# Side-chain changes in a minibinder against a UspA domain-containing protein

A proline sits just ahead of an exposed strand on the target, a UspA domain-containing protein. The starting 79-residue minibinder pairs its second strand with that edge and lays its third helix alongside. Nothing here comes from an experiment: structures and binding effects alike are computed.

Target sequence: MSKYRYVVAVDGSEWGERATQQAVNLAKKSGATVKLITVIPWSGYAPLTQQEIAMRPLEKHEEERVAREEILGQLVEKHKDSGVEFETAFYWGQPVEVIRDVVKRDRAHMIFVGRRGRSRVADLLMGSVANSLAHCVGIPIVLVP

Starting binder sequence: SDFDVYTLEELERVFGSDFEDAPIFIFTVDENFDIDLFKILMDNALDQVREDPSMHDKIHIFLRDEDGNDLALVPKPPQ

The two are predicted to dock like this:
Amino acid sequence: MSKYRYVVAVDGSEWGERATQQAVNLAKKSGATVKLITVIPWSGYAPLTQQEIAMRPLEKHEEERVAREEILGQLVEKHKDSGVEFETAFYWGQPVEVIRDVVKRDRAHMIFVGRRGRSRVADLLMGSVANSLAHCVGIPIVLVP
Amino acid sequence: SDFDVYTLEELERVFGSDFEDAPIFIFTVDENFDIDLFKILMDNALDQVREDPSMHDKIHIFLRDEDGNDLALVPKPPQ
Repeated sequence: MSKYRYVVAVDGSEWGERATQQAVNLAKKSGATVKLITVIPWSGYAPLTQQEIAMRPLEKHEEERVAREEILGQLVEKHKDSGVEFETAFYWGQPVEVIRDVVKRDRAHMIFVGRRGRSRVADLLMGSVANSLAHCVGIPIVLVP
Repeated sequence: SDFDVYTLEELERVFGSDFEDAPIFIFTVDENFDIDLFKILMDNALDQVREDPSMHDKIHIFLRDEDGNDLALVPKPPQ
């Protein structure tokens, strides 16, 4: 049987860390790979001041550095002794759309997200967001408190 | 069987706020339902309870039908 692939969407919060821990715990028993992803909100939103426009390239580099090093890299380092195989990626865009595309592109078998975090996905027990994502991607979703 | 089955209303009544501290696995029973993955997850849940009996009420697997109705599967304590 092919190795299962788990995706974890993280955002630098403790809920993302706990979602990662849950995915690692399951992957240690199943042999699945774990791909950690983070979504940097689409910064092409609505008009910016002239100063903001001038700073865009520097802000983009810093946001990408934070995603790569401080969010994703720290989680991989924290779990380096787990024996689990990790991949990481960051993306620009809208979180739900990006997650849906990644799950389909990578043929992921499960997706882990925090029930809370920067996106305030709290109290999603049978909520509309969890329903929409599960229906659209056709794979199990794990909401981690 | 190895799992108790609850409606969402029953689950909230039996477990109350403790329910909120458990991970929630949501499977939709539709044309994309992967029964082999579901069986593997169920077996993993039972293995976790076998290794640590205190986990029996901390693993909830939700089956959601096409109409949006939910059933929760909760591992029974080890026998």

Each design makes one change to the parent, meaning the best binder so far, and is compared with it.

## I24F

What happens when Ile24, in the binder's second strand, becomes phenylalanine? Predicted binding is unchanged. The ring reaches target Leu124 to no evident benefit, while the backbone hydrogen bond to target Leu143 persists. Isoleucine stays.

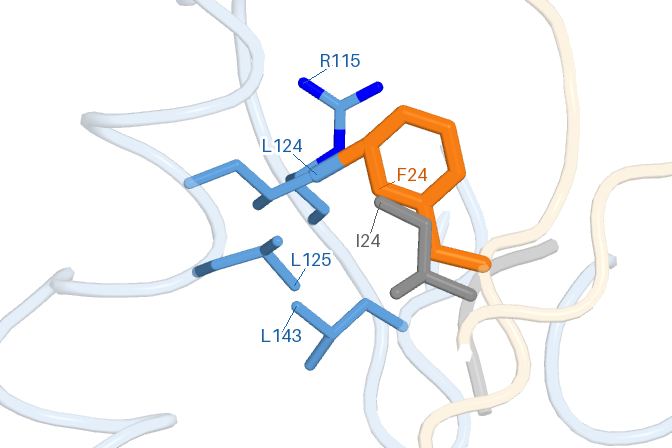
I24F, with the old side chain in gray, the new one in orange, and target Arg115, Leu124, Leu125 and Leu143 in blue. Here and below, any dashes link polar atoms that lie close in one sampled model; the text goes by what most predictions agree on, which may be fewer bonds.

## F27G

How does glycine fare in place of Phe27 on the same strand? It underperforms in silico and is dropped. The parent's ring rests against target Pro140, whereas the variant cannot be placed reliably. Glycine probably leaves the proline uncovered and may also loosen the strand.

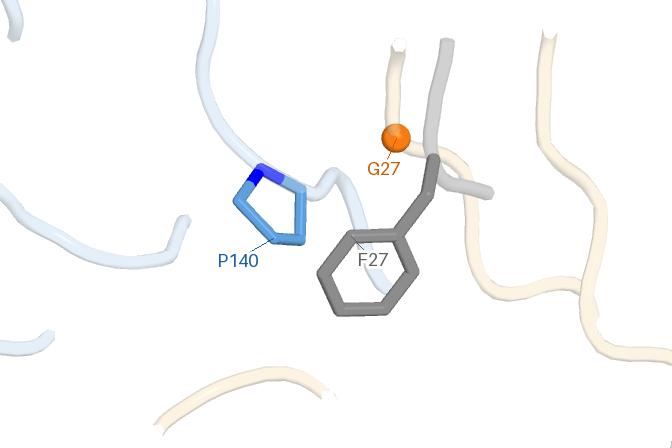
F27G beside target Pro140.

## L41K

What does lysine do in place of Leu41, in the binder's third helix? Predicted binding is far weaker, so leucine remains. Leu41 only grazes target Met110, yet with lysine no dependable binding arrangement emerges. A likely reason is the cost of burying a charge in nonpolar surroundings.

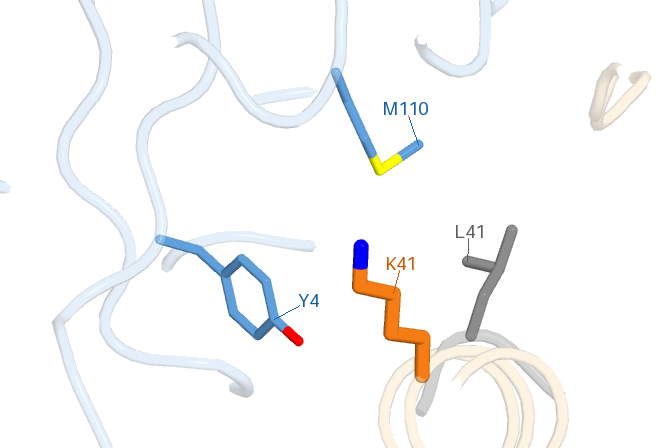
L41K laid onto the parent's pose, with target Tyr4 and Met110.

## F19S

What if Phe19, in the binder's second helix, shrinks to serine? The change is predicted to be neutral and is not kept. Either residue only brushes target Arg115, suggesting that the ring adds little to the interface.

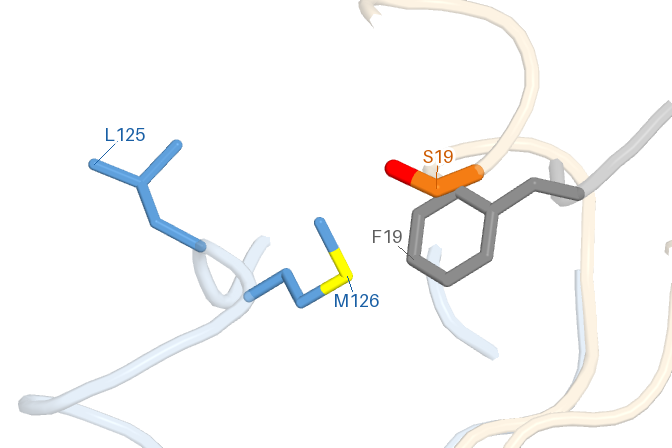
F19S with target Leu125 and Met126.

## L37F

How does phenylalanine compare with Leu37 in the binder's third helix? It comes out far behind in the prediction and is discarded. Leucine nestles among target Tyr4, His109, Met110 and Pro140, while the variant's placement is uncertain. Both side chains are hydrophobic, so the trouble is probably fitting a larger, rigid ring into this space.

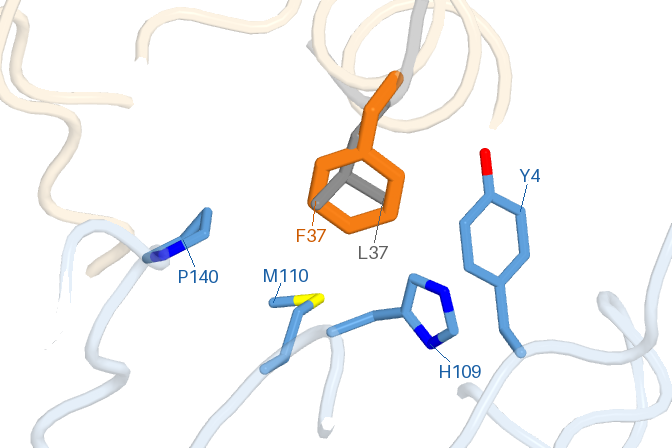
L37F laid onto the parent's pose, among target Tyr4, His109, Met110 and Pro140.

## T28P

What follows when Thr28, in the binder's second strand, becomes proline? Predicted binding is greatly improved, and this design becomes the parent. Threonine hardly reaches target Ala134, but proline lies against target Gly138, Ile139 and Pro140. Elsewhere, binder Asp36 gains a salt bridge to target Lys3.

Proline often disrupts strands because it lacks a backbone amide hydrogen. Here, however, the pairing with the target runs through binder residues 24 and 26. Just beyond them, a nonpolar ring plausibly suits the target's loop while stiffening the binder's backbone.

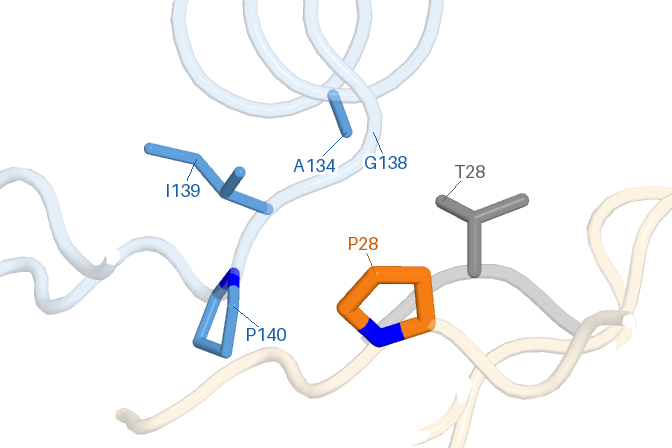
T28P with target Ala134, Gly138, Ile139 and Pro140.

## D47E

What comes of lengthening Asp47, in the binder's third helix, to glutamate? The design draws level with the parent in the prediction, and aspartate stays. Either acid forms a salt bridge with target Lys29. The bridge from binder Asp36 to target Lys3 disappears, which suggests that it matters little.

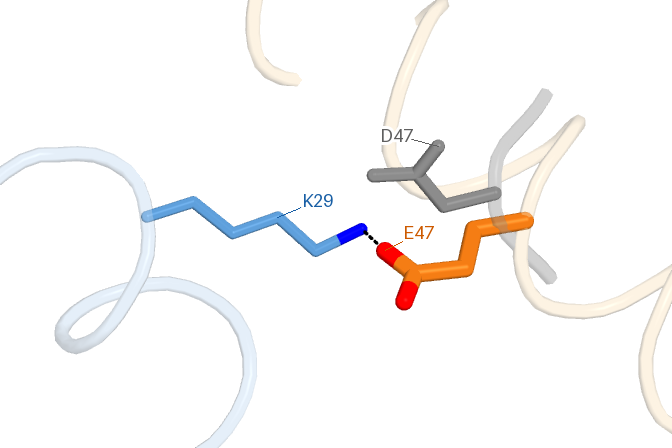
D47E beside target Lys29.

## F25Y

How does tyrosine do in place of Phe25, in the binder's second strand? Predicted binding is about the same, so the parent stands. Both rings lean on target Val142, and the hydroxyl seems merely tolerated. Binder Ile26 gains contact with target Ile141, while binder Asp36 loses its salt bridge.

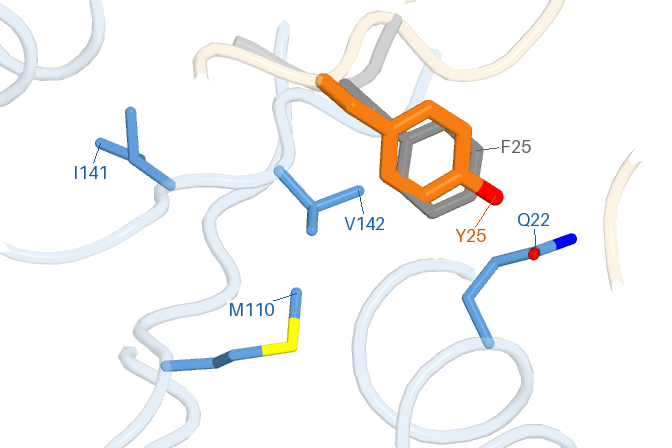
F25Y with target Gln22, Met110, Ile141 and Val142.

## M42L

What if Met42, in the binder's third helix, becomes leucine? The swap is neutral in silico and is not adopted. Neither residue keeps a lasting contact with the target, and a new contact between binder Glu20 and target Arg118 brings no apparent advantage.

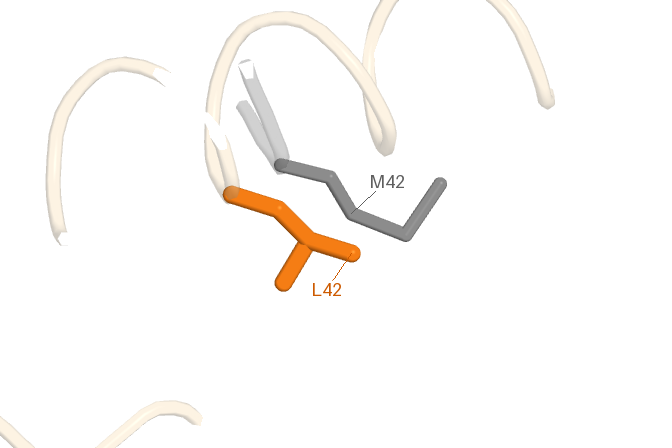
M42L, with no target residue close enough to be drawn.

## L41V

How does valine fare in place of Leu41 in the same helix? It outperforms the parent in silico and is carried forward with T28P. In the parent, leucine only skims target Leu26, whereas valine settles against both Leu26 and Met110. A compact hydrophobic group may let the helix seat better, and a nonpolar setting would also account for the lysine result.

Elsewhere, binder Phe25 gains contact with target Met110, and binder Phe19 forms backbone hydrogen bonds with target Arg118 and Ser119. The salt bridge from binder Asp36 is lost.

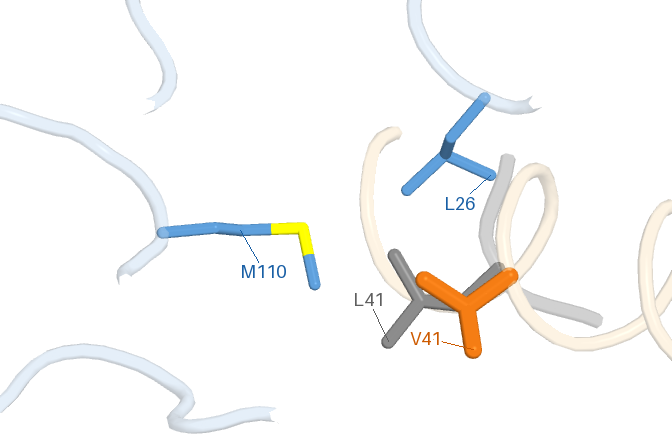
L41V with target Leu26 and Met110.

## P23L

What does leucine do in place of Pro23, in the binder's second strand? Predicted binding is stronger, and P23L joins the parent. Proline contacts target Gln22; leucine keeps that contact and extends to target Val144 and Pro145. The longer side chain probably helps by covering more nonpolar surface.

The neighbours adjust too. Binder Ile24 now rests against target Leu143, and the backbone of binder Phe19 hydrogen-bonds to target Arg115 instead of Arg118 and Ser119. Binder Ser17 loses its backbone bond to target Val121.

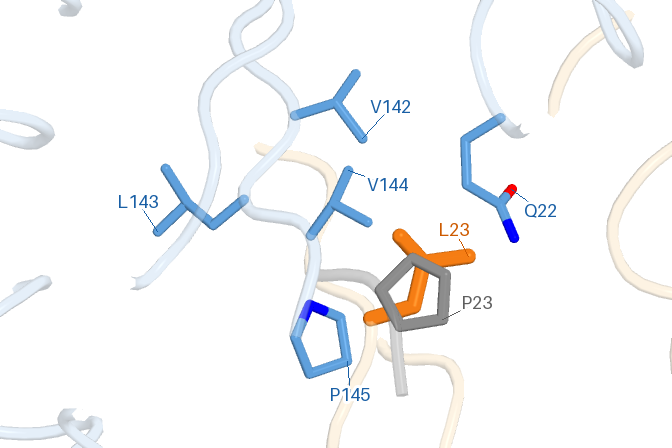
P23L with target Gln22, Val142, Leu143, Val144 and Pro145.

## E20S

What happens when Glu20, in the binder's second helix, becomes serine? Predicted binding is unchanged, and glutamate stays. Glutamate touches and hydrogen-bonds to target Ser119, while serine only brushes target Arg115 and Pro145. The lost bond may be worth little because water can replace it.

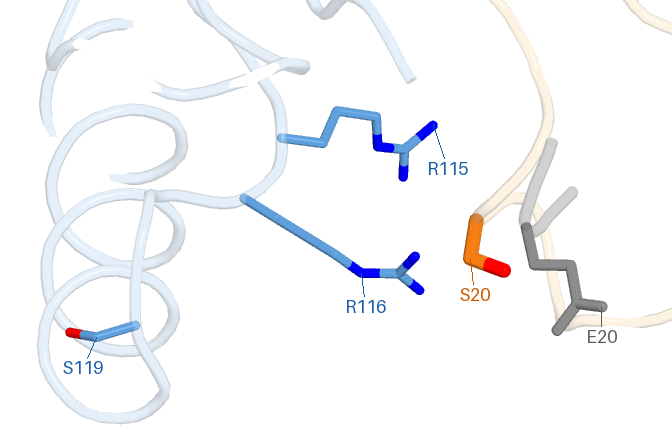
E20S near target Arg115, Arg116 and Ser119.

## E20T

And how does threonine do at binder position 20? It is predicted to be neutral and is set aside. The bond to target Ser119 gives way to glancing contacts with target Arg115, Arg116 and Pro145. Binder Leu37 also loses its backbone hydrogen bond to target Tyr4, at no evident cost.

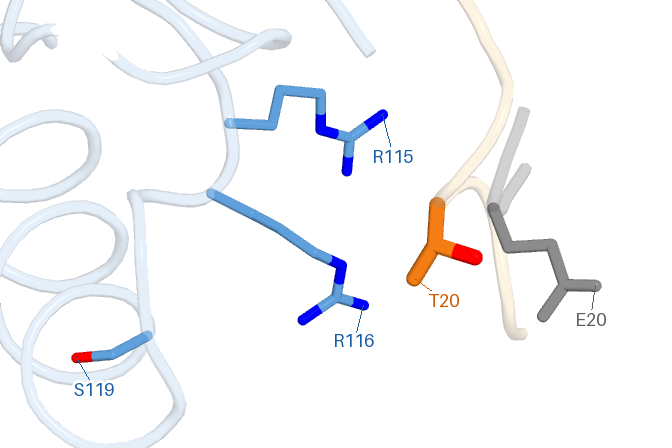
E20T near target Arg115, Arg116 and Ser119.

## I24S

What if Ile24, in the binder's pairing strand, becomes serine? The design ties with the parent in silico and does not replace it. Serine keeps the backbone bond to target Leu143 but trades side-chain contact there for a hydrogen bond to target Arg115. Binder Ile26 takes up contact with Leu143, and binder Phe19 loses its bond to Arg115, so gains and losses may cancel.

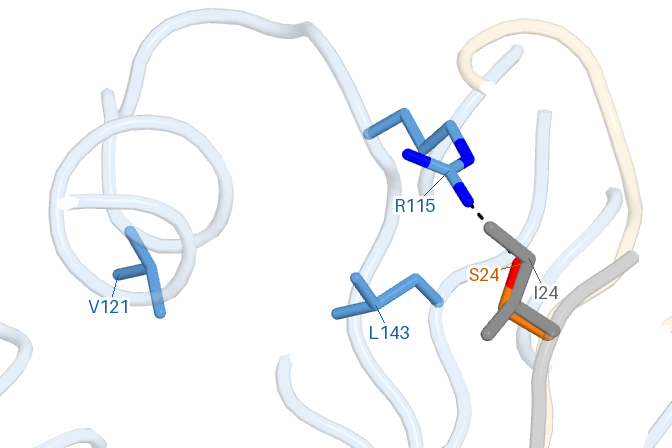
I24S with target Arg115, Val121 and Leu143.

## F62I

How does isoleucine compare with Phe62, in the binder's third strand? Predicted binding holds steady, and the parent is retained. The ring lies against target Leu125, while isoleucine makes no persistent target contact, so this interaction appears dispensable.

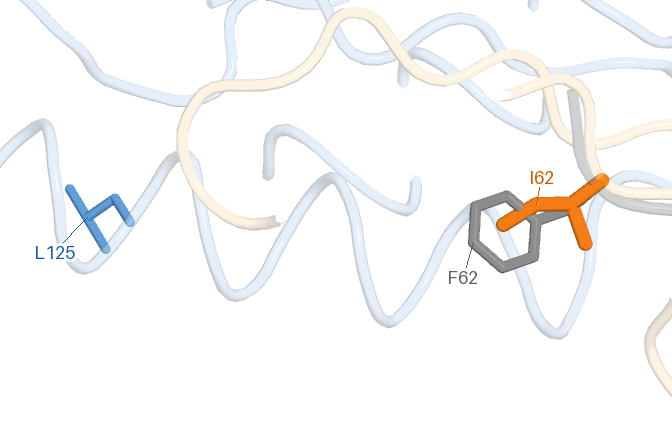
F62I beside target Leu125.

## L8M

What does methionine do in place of Leu8, in the binder's first helix? It makes no appreciable difference to the prediction, so leucine stays. Although Leu8 meets target Leu125 in the starting design, it has no stable target contact in this parent, and neither does methionine.

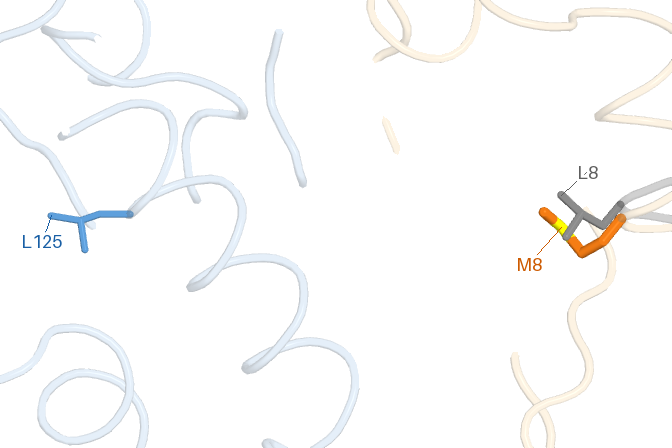
L8M with target Leu125.

## E20H

What follows when binder Glu20 becomes histidine? The design comes out even in the prediction and is not kept. Histidine gives up the bond to target Ser119 and only grazes target Arg115. Together with serine and threonine, it suggests that this helix position needs neither the negative charge nor that bond.

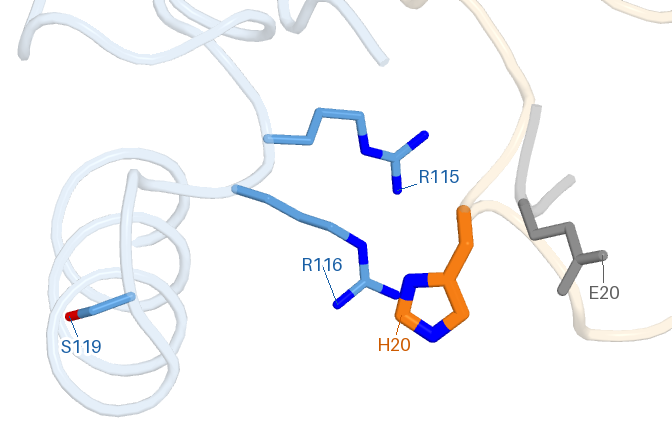
E20H near target Arg115, Arg116 and Ser119.

## F27V

How does valine fare in place of Phe27, in the binder's second strand? Predicted binding is unchanged, and phenylalanine remains. Valine still covers target Pro140, while binder Ile40 gains contact with target Lys29 and binder Val41 loses contact with target Leu26. Set beside glycine, this suggests that a nonpolar, strand-friendly side chain is enough, aromatic or not.

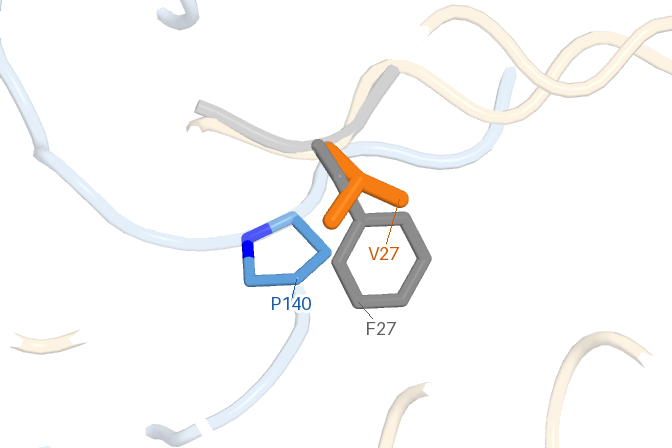
F27V beside target Pro140.

## I24D

What happens when Ile24, on the same strand, becomes aspartate? The change is predicted to be neutral and is not adopted. Aspartate forms a salt bridge with target Arg115 and keeps the backbone bond to target Leu143, though not the side-chain contact. As with serine, binder Ile26 picks up Leu143 and binder Phe19 loses its bond to Arg115. The backbone bond, shared by every residue tried here, seems to be what counts.

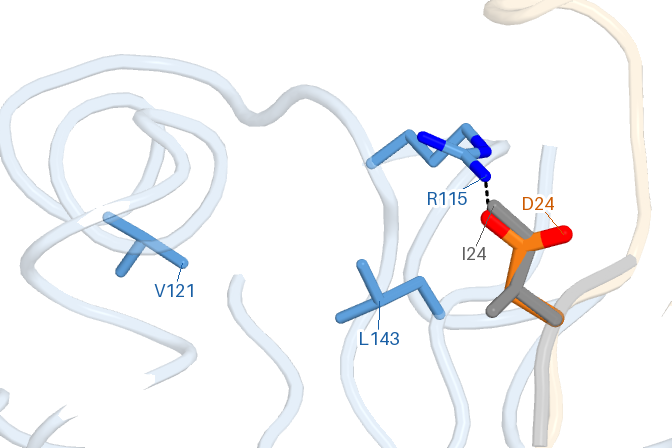
I24D with target Arg115, Val121 and Leu143.

## P23L+T28P+L41V

The best design overall carries P23L+T28P+L41V. It far outperforms the starting binder in silico, and its interface is modelled with confidence.

Final binder sequence: SDFDVYTLEELERVFGSDFEDALIFIFPVDENFDIDLFKIVMDNALDQVREDPSMHDKIHIFLRDEDGNDLALVPKPPQ

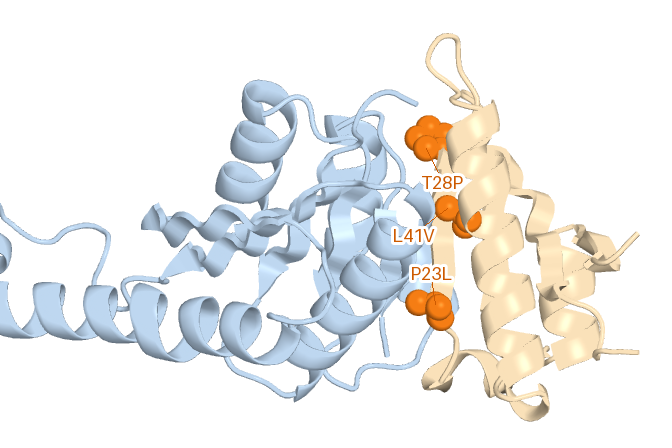
The final complex, with the target in pale blue, the binder in pale orange and the side chains changed by P23L+T28P+L41V as orange spheres.

What, then, does this target want from a binder? The predictions favor a strand whose backbone pairs with target Leu143 and Ile141 through binder positions 24 and 26, with nonpolar side chains around that pairing. Binder Leu23 reaches target Val144 and Pro145, and Phe25 meets target Met110 and Val142. Phenylalanine or valine at binder position 27 covers target Pro140, and Pro28 fits the target loop leading into it.

On the binder's third helix, they favor modest aliphatic side chains: leucine at 37 against target Tyr4, Tyr6 and Met110, and valine at 41 against target Leu26 and Met110. Polar contacts border this core, including salt bridges from binder Asp43 and Asp47 to target Lys29, though no design tests removing those charges.

Binder positions 8, 19, 20, 24, 42 and 62 tolerate the substitutions tried, and a new hydrogen bond or salt bridge at 24 brings no predicted gain. The changes to avoid, according to the predictions, are stripping the side chain from 27 and, above all, placing a bulky ring at 37 or a lysine at 41.